Engineer: The target is TrbI, a type-F conjugative transfer system protein from Enterobacterales: MLVLNAAIALLLIQWQTPVTVAFDMKGTVDQFMTQTAQHQLTQEQSDALTLRFTTALDASLKDYQHRHDALILVAPSVVSGVKDITADIQRDVARQMRADKDAR

The starting minibinder is: GEKKKKKKKEKRKSAIFFLKSLIKILKKKYPNSKIARAAVEIAESLIESDDDNFEELKYLLYFLIFLLIDNDRGVVFYFFFFA

Co-folded model of the target and the binder:
């Protein structure tokens, strides 16, 4: 009985382990900085765009975490054997930033 | 060359605008965070410096963004990989 209970507990713990995925924050931020540098923005324009970017990034990461019960690793490079969500997050951020621009 | 030097200066100027924007957001969102305040003070010191400190500015950009997005859930593995 004790060994069976321990085996059941280990199985339940493993079933509750969140999915681990990777996100390249450095590369995402670098891409944003490069794109904005091309437009020679004023400080006020930079303030608005930065708020939109960080809000969209935060929302996209939290939404992914909640939808998939995921543990997101912020890594500088792709880790083999771990799903890389960078493209999905960047696409979602771009979608949000386009929607906000059109509303304004 | 001179093109490389000019692009470096434009990247630094853009990074400073971005960093100043992050500072404003952090001061509003986390006014009582000691870690955020310390990071902001370091960032303001680097902005005021005339030194070629672009890489240091970028490191602080990543750290300030990290503070903005990770505060609620402890999704914080990794950040030390940049240190």
């Amino acid at each position: 009985m004790l060994v069976l209970n321990a085996a059941i507990a280990l199985l339940l713990i493993q079933w509750q382990t969140p999915v681990t995925v990777a996100f390249d924050m450095k590369g995402t931020v670098d891409q944003f900085m490069t794109q904005t540098a091309q437009h020679q923005l004023t400080q006020e324009q930079s303030d608005a765009l930065t708020l939109r970017f960080t809000t969209a990034l935060d929302a996209s990461l939290k939404d992914y975490q909640h939808r998939h019960d995921a543990l997101i690793l912020v890594a500088p490079s792709v880790v083999s054997g771990v799903k890389d969500i960078t493209a999905d997050i960047q696409r979602d951020v771009a979608r949000q930033m386009r929607a906000d621009k059109d509303a304004r | 060359g001179e093109k490389k030097k000019k692009k470096k200066k434009e990247k630094r100027k853009s990074a400073i605008f971005f960093l100043k924007s992050l500072i404003k957001i952090l001061k509003k969102k986390y006014p009582n965070s000691k870690i955020a305040r310390a990071a902001v003070e370091i960032a303001e010191s680097l902005i005021e410096s005339d030194d070629d400190n672009f890489e240091e500015l970028k490191y602080l950009l990543y750290f300030l963004i990290f503070l903005l997005i990770d505060n609620d859930r402890g999704v914080v593995f990794y950040f030390f990989f940049f240190a």

Analyst: All structures and binding outcomes here are computed predictions, not measurements.

Engineer: How do the binder edits F18W, K20S and S21Y affect binding?

Analyst: Predicted binding suffers greatly. Originally, F18 packs against target F32, M33, T50 and F53, K20 meets target Q43, and S21 hydrogen-bonds to target Q43 and D47. The larger rings may not fit, but the mutant's placement is too uncertain to tell.

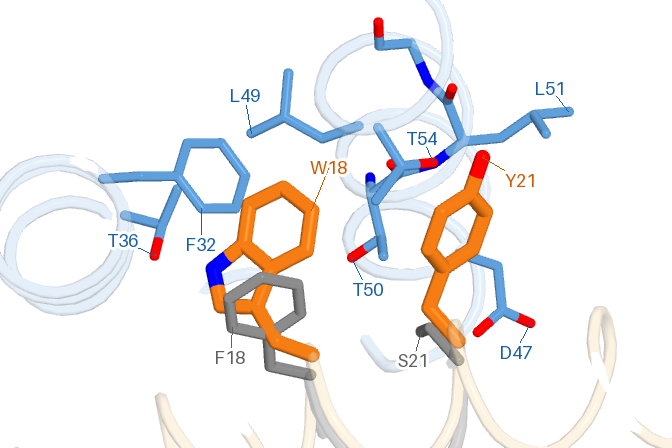
F18W and S21Y overlaid on the earlier pose, old side chains gray and new orange, with target residues including F32, D47 and T50 blue. Each close-up shows one of several predicted models, with close polar atoms joined by dashes; the description keeps to bonds found in a majority of the models.

Engineer: Would F17A with F82E be preferred over the starting baseline?

Analyst: No, neither design is predicted to bind better. A17 loses packing against target L41, T42 and Q43 but keeps its backbone hydrogen bond to Q43. E82 leaves target K26. A new backbone bond from binder V76 to target V74 may compensate.

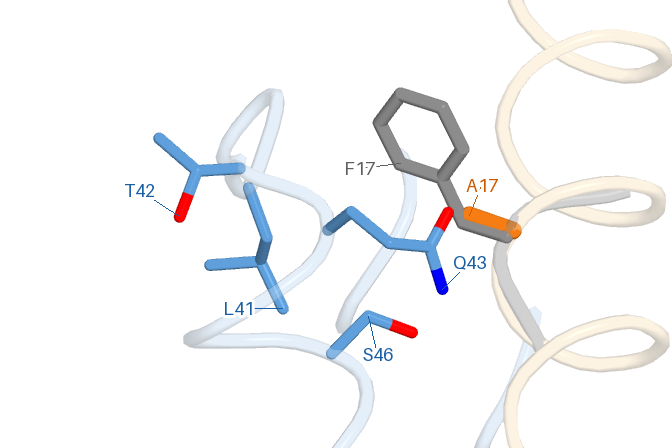
F17A beside target L41, T42, Q43 and S46.

Engineer: Y62L, I69R and V75Y would impair recognition. True?

Analyst: True, as modelled. The pose shifts: L62 loses the hydrogen bond to target D30, R69 trades packing on target L61 for a salt bridge with D58, and Y75 leaves target I72. No single edit can be blamed.

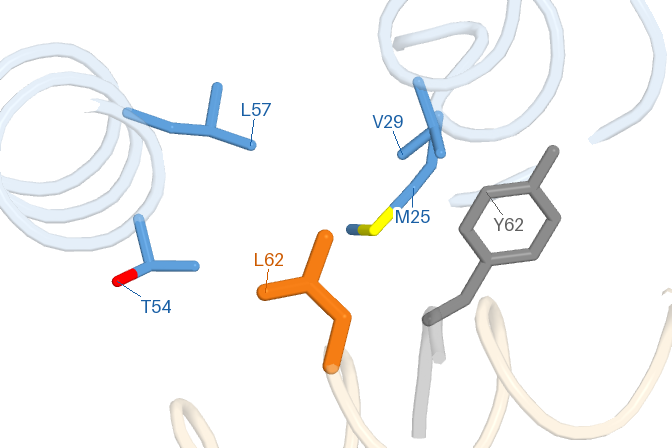
Y62L near target M25, V29 and T54, with the old binder overlaid on the new pose.

Engineer: Characterise the effect of F17K, I65T and R73K.

Analyst: Predicted binding improves, making this the baseline. K17 hydrogen-bonds to the backbone of target L41, a residue the ring previously packed against. T65 still meets target M25 and V29, and K73 adds a backbone hydrogen bond to target Q65. The new polar contacts plausibly help.

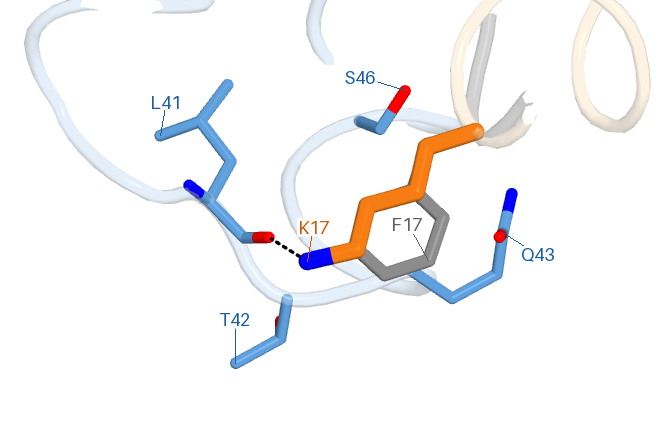
F17K beside target L41, Q43 and S46.

Engineer: Would F18L, D70A and V76A beat that baseline?

Analyst: No, they are predicted to tie with it. L18 keeps target F32 and M33 but loses V29 and T50, A70 drops the salt bridge to target K62, and A76 only grazes the target strand. The contacts don't explain why these losses are tolerated.

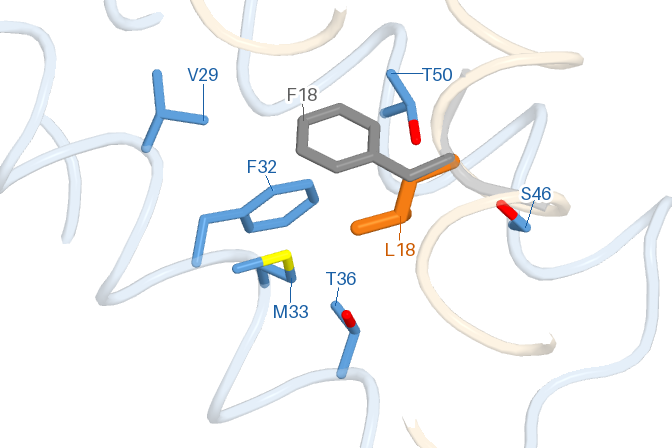
F18L among target F32, M33 and T36.

Engineer: D72T with V76A would weaken recognition. True?

Analyst: Not true; predicted recognition holds steady. D72 has no stable contact to lose, and A76 again loosens against target L71 and L73, suggesting that valine is dispensable.

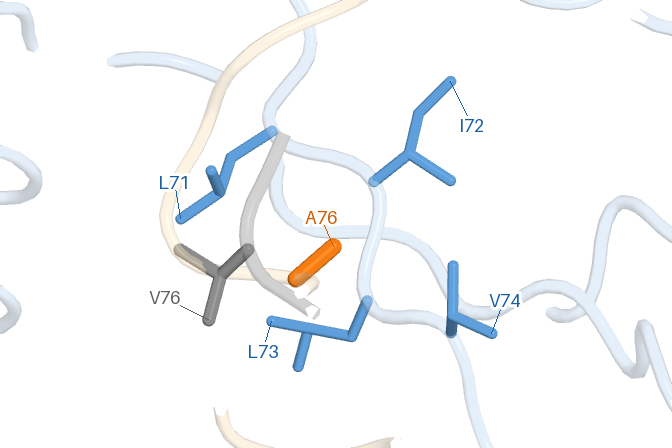
V76A along target L71 to V74.

Engineer: What do I69V and D70H do?

Analyst: Computed binding is essentially unaltered. The shorter V69 loses target M25 but retains L57, D58 and L61. H70 gives up the salt bridge to target K62, which again seems unnecessary.

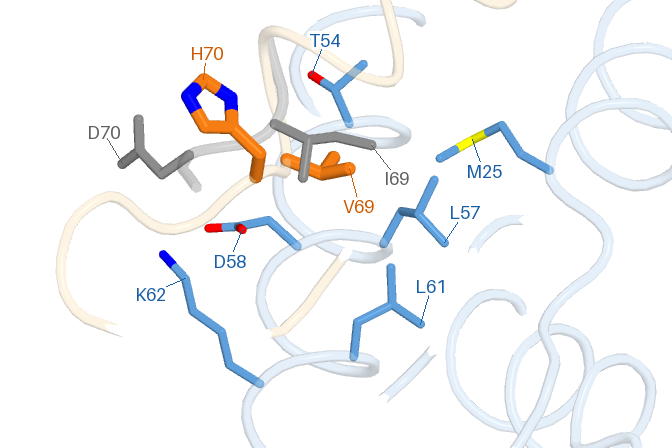
I69V and D70H near target L57, D58, L61 and K62.

Engineer: Is a mutant with D72L, G74E and F77S preferable?

Analyst: No, expected binding is about equal. L72 gains packing against target I72, while E74 loses glycine's faint strand contacts and S77 releases target V74. Gain and losses may cancel.

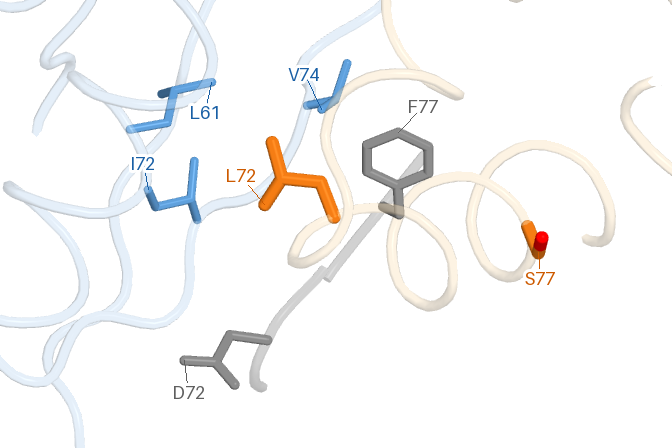
F77S and D72L near target I72 and V74, with the old binder overlaid on the new pose.

Engineer: I69V, G74M and V75K would impair recognition. True?

Analyst: Not true; predicted recognition improves, and this becomes the baseline. M74 reaches target L61, which glycine did not. Where V75 only brushed the target strand, K75 packs against its L71 and pairs backbones with its I72 and V74. Since I69V appeared in a neutral mutant, the strand edits are the likelier cause.

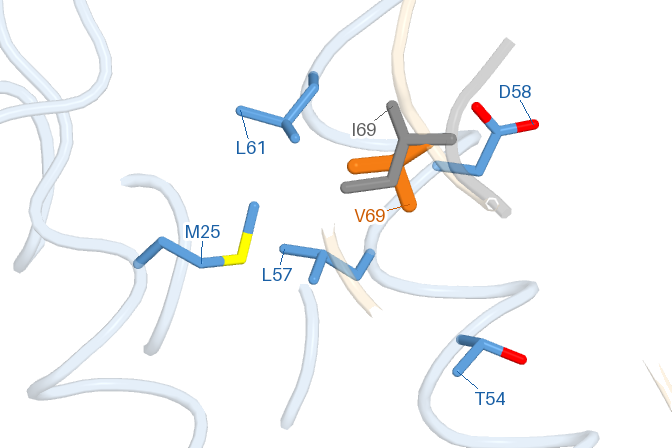
I69V beside target L57, D58 and L61.

Engineer: Characterise K24F, I25V and K29R.

Analyst: Modelled binding hardly changes. F24 still touches target D47 but loses the salt bridge, and V25 keeps target T50 and L51. R29 adds a hydrogen bond to target T55, possibly offsetting the loss.

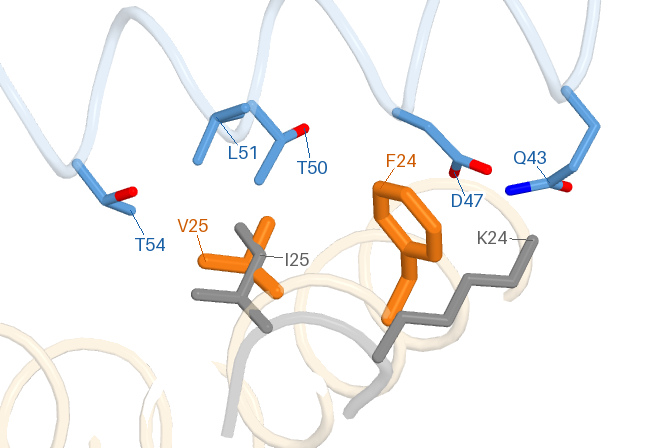
I25V and K24F facing target D47, T50 and L51.

Engineer: Would L22I, L61I and L68P be preferred?

Analyst: No, the baseline is predicted to bind far better. I61 settles against target M33, but I22 loosens from target T50 and P68 loses target T54. Proline lacks the backbone hydrogen a helix needs, so it may distort the binder's third helix.

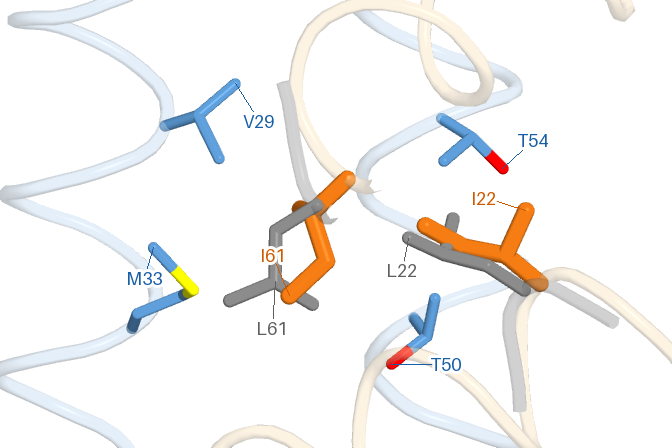
L61I and L22I near target M33 and T50.

Engineer: Y62F, F66E and V69N would harm recognition. True?

Analyst: True, and the predicted loss is large. F62 lacks the hydroxyl that bonded to target D30, E66 loses target V74, and N69 withdraws from target L57, D58 and L61. Strand pairing with target I72 also goes. Polar side chains probably suit this largely hydrophobic surface poorly.

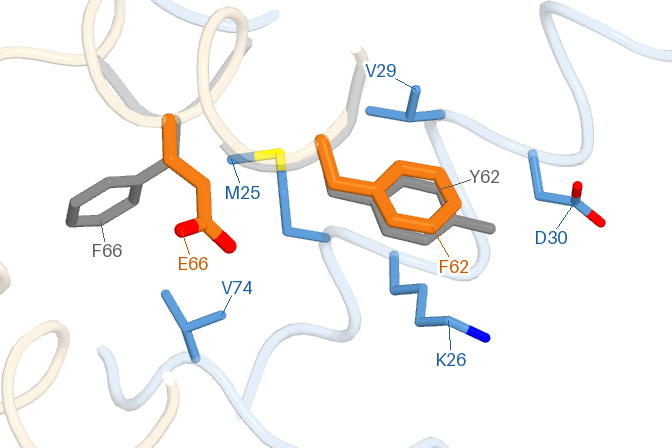
Y62F and F66E beside target M25, D30 and V74.

Engineer: How do K17T, I25S and V76I affect binding?

Analyst: It is predicted to suffer. T17 loses the hydrogen bond to target L41's backbone, and S25 gives up most packing against target T50 and L51; both may be too short. I76, like valine, only skims target V74.

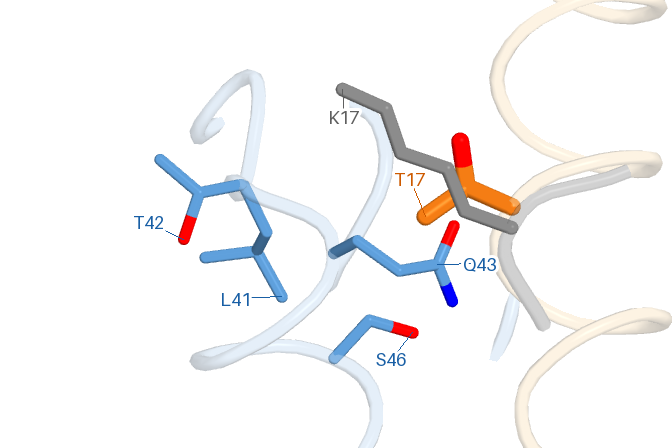
K17T beside target L41, Q43 and S46.

Engineer: Would K24A with V69A engage the target better?

Analyst: No, predictions favor the baseline. A24 loses both packing and the salt bridge with target D47. A69 loses target L57 and scarcely reaches D58 and L61. Alanine seems too small at one or both sites.

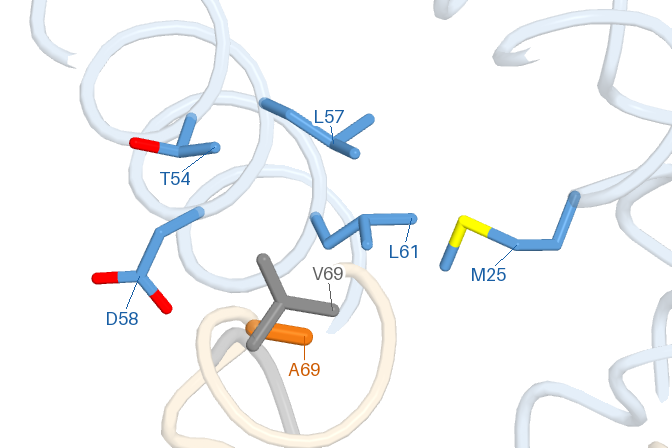
V69A facing target L57, D58 and L61.

Engineer: F77V with Y78N would impair recognition. True?

Analyst: Not true; computed recognition improves, and both edits join the baseline. V77 keeps the backbone bond to target V74 and packing on A75, but loses target L73. N78 leaves target P76. These contacts don't explain the gain.

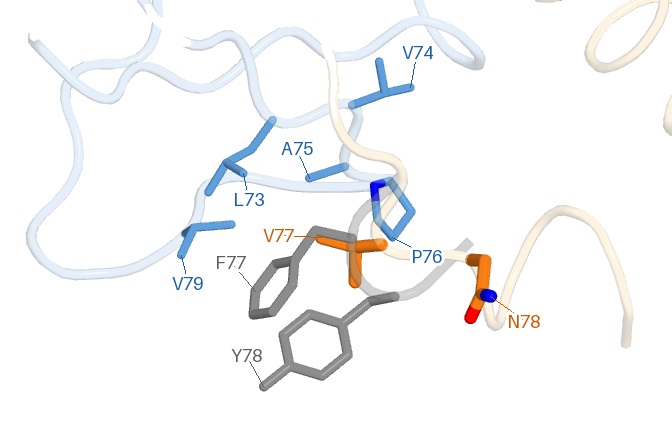
F77V and Y78N near target L73 to P76.

Engineer: Characterise E10S, L61F and N71T.

Analyst: Predicted binding falls sharply. F61 spreads from target M33 onto V29 and F32, while binder F18 loses target V29, M33 and T50, suggesting the rings compete for space. T71 loses the hydrogen bond to target Q65. S10, like glutamate, merely grazes target Q40.

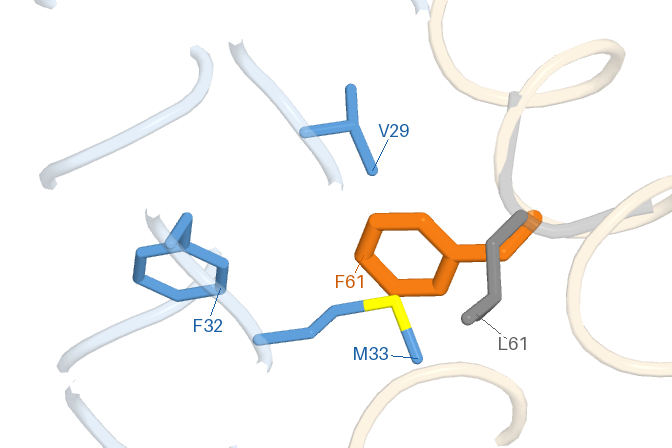
L61F against target V29, F32 and M33.

Engineer: Is K20L with L22I preferable to the baseline?

Analyst: No, the baseline is expected to bind better. L20 still meets target Q43 and I22 still meets target T50, so the contacts leave the decline unexplained.

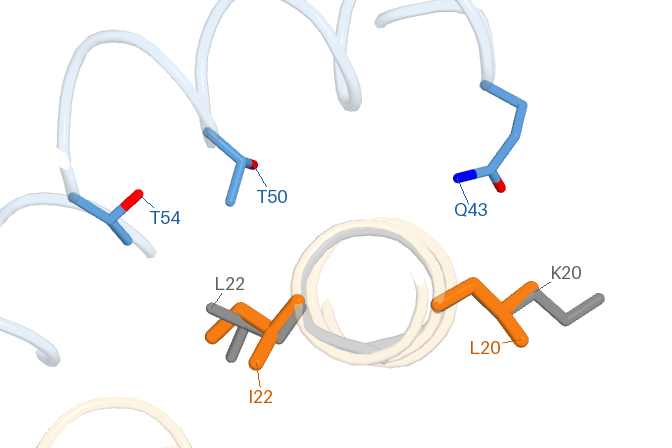
L22I and K20L near target Q43, T50 and T54.

Engineer: T65W with N71E would weaken recognition. True?

Analyst: True, by prediction. T65 touches only target V29, whereas W65 also reaches target F32, M33, F53 and T54. However, binder F18 loses target V29, binder S14 loses target A37, and E71 loses the bond to target Q65. Tryptophan may crowd the binder's first helix.

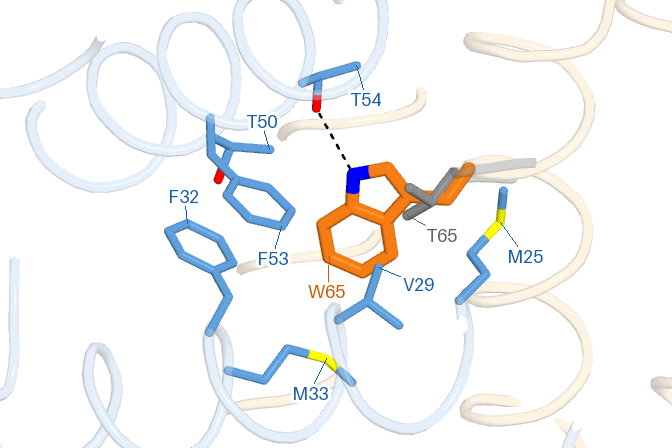
T65W among target V29, F32, M33, F53 and T54.

Engineer: Which design is best overall?

Analyst: The one carrying F17K, I65T, I69V, R73K, G74M, V75K, F77V and Y78N, predicted to bind far better than the start, with a confidently modelled interface: GEKKKKKKKEKRKSAIKFLKSLIKILKKKYPNSKIARAAVEIAESLIESDDDNFEELKYLLYFLTFLLVDNDKMKVVNFFFFA

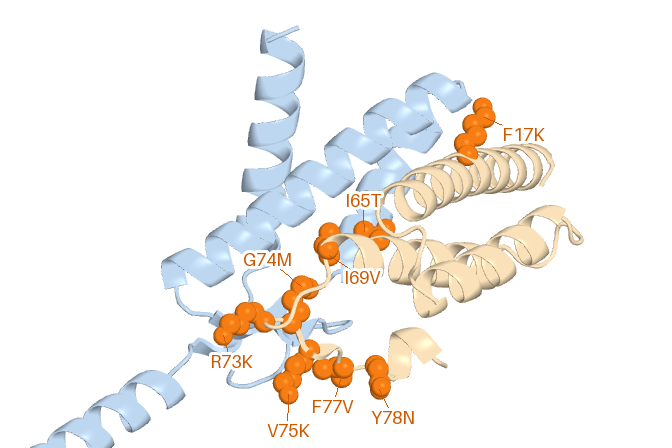
The final complex, target pale blue and binder pale orange, with changed side chains as orange spheres.

Engineer: What does this target want from a binder?

Analyst: The predictions favor three contact regions, though grouped edits leave individual roles inferred. On the binder's first helix, they favor a long hydrogen-bond donor at 17 for target L41's backbone, phenylalanine or leucine at 18 for target F32 and M33, a small polar residue at 21 for target Q43 and D47, and leucine at 22 with isoleucine or valine at 25 around target T50.

On and just after the third helix, they favor tyrosine at 62 for target D30, a modest side chain at 65, phenylalanine at 66 for target M25 and V74, valine or isoleucine at 69 for target L57 and L61, and asparagine at 71 for target Q65. Along binder 73 to 77, they favor backbone pairing with target I72 and V74, with methionine at 74 against target L61.

They disfavor mutants that put larger rings at binder 18, 21, 61 or 65, proline at 68, isoleucine at 22, or polar or tiny side chains at 25, 66 or 69.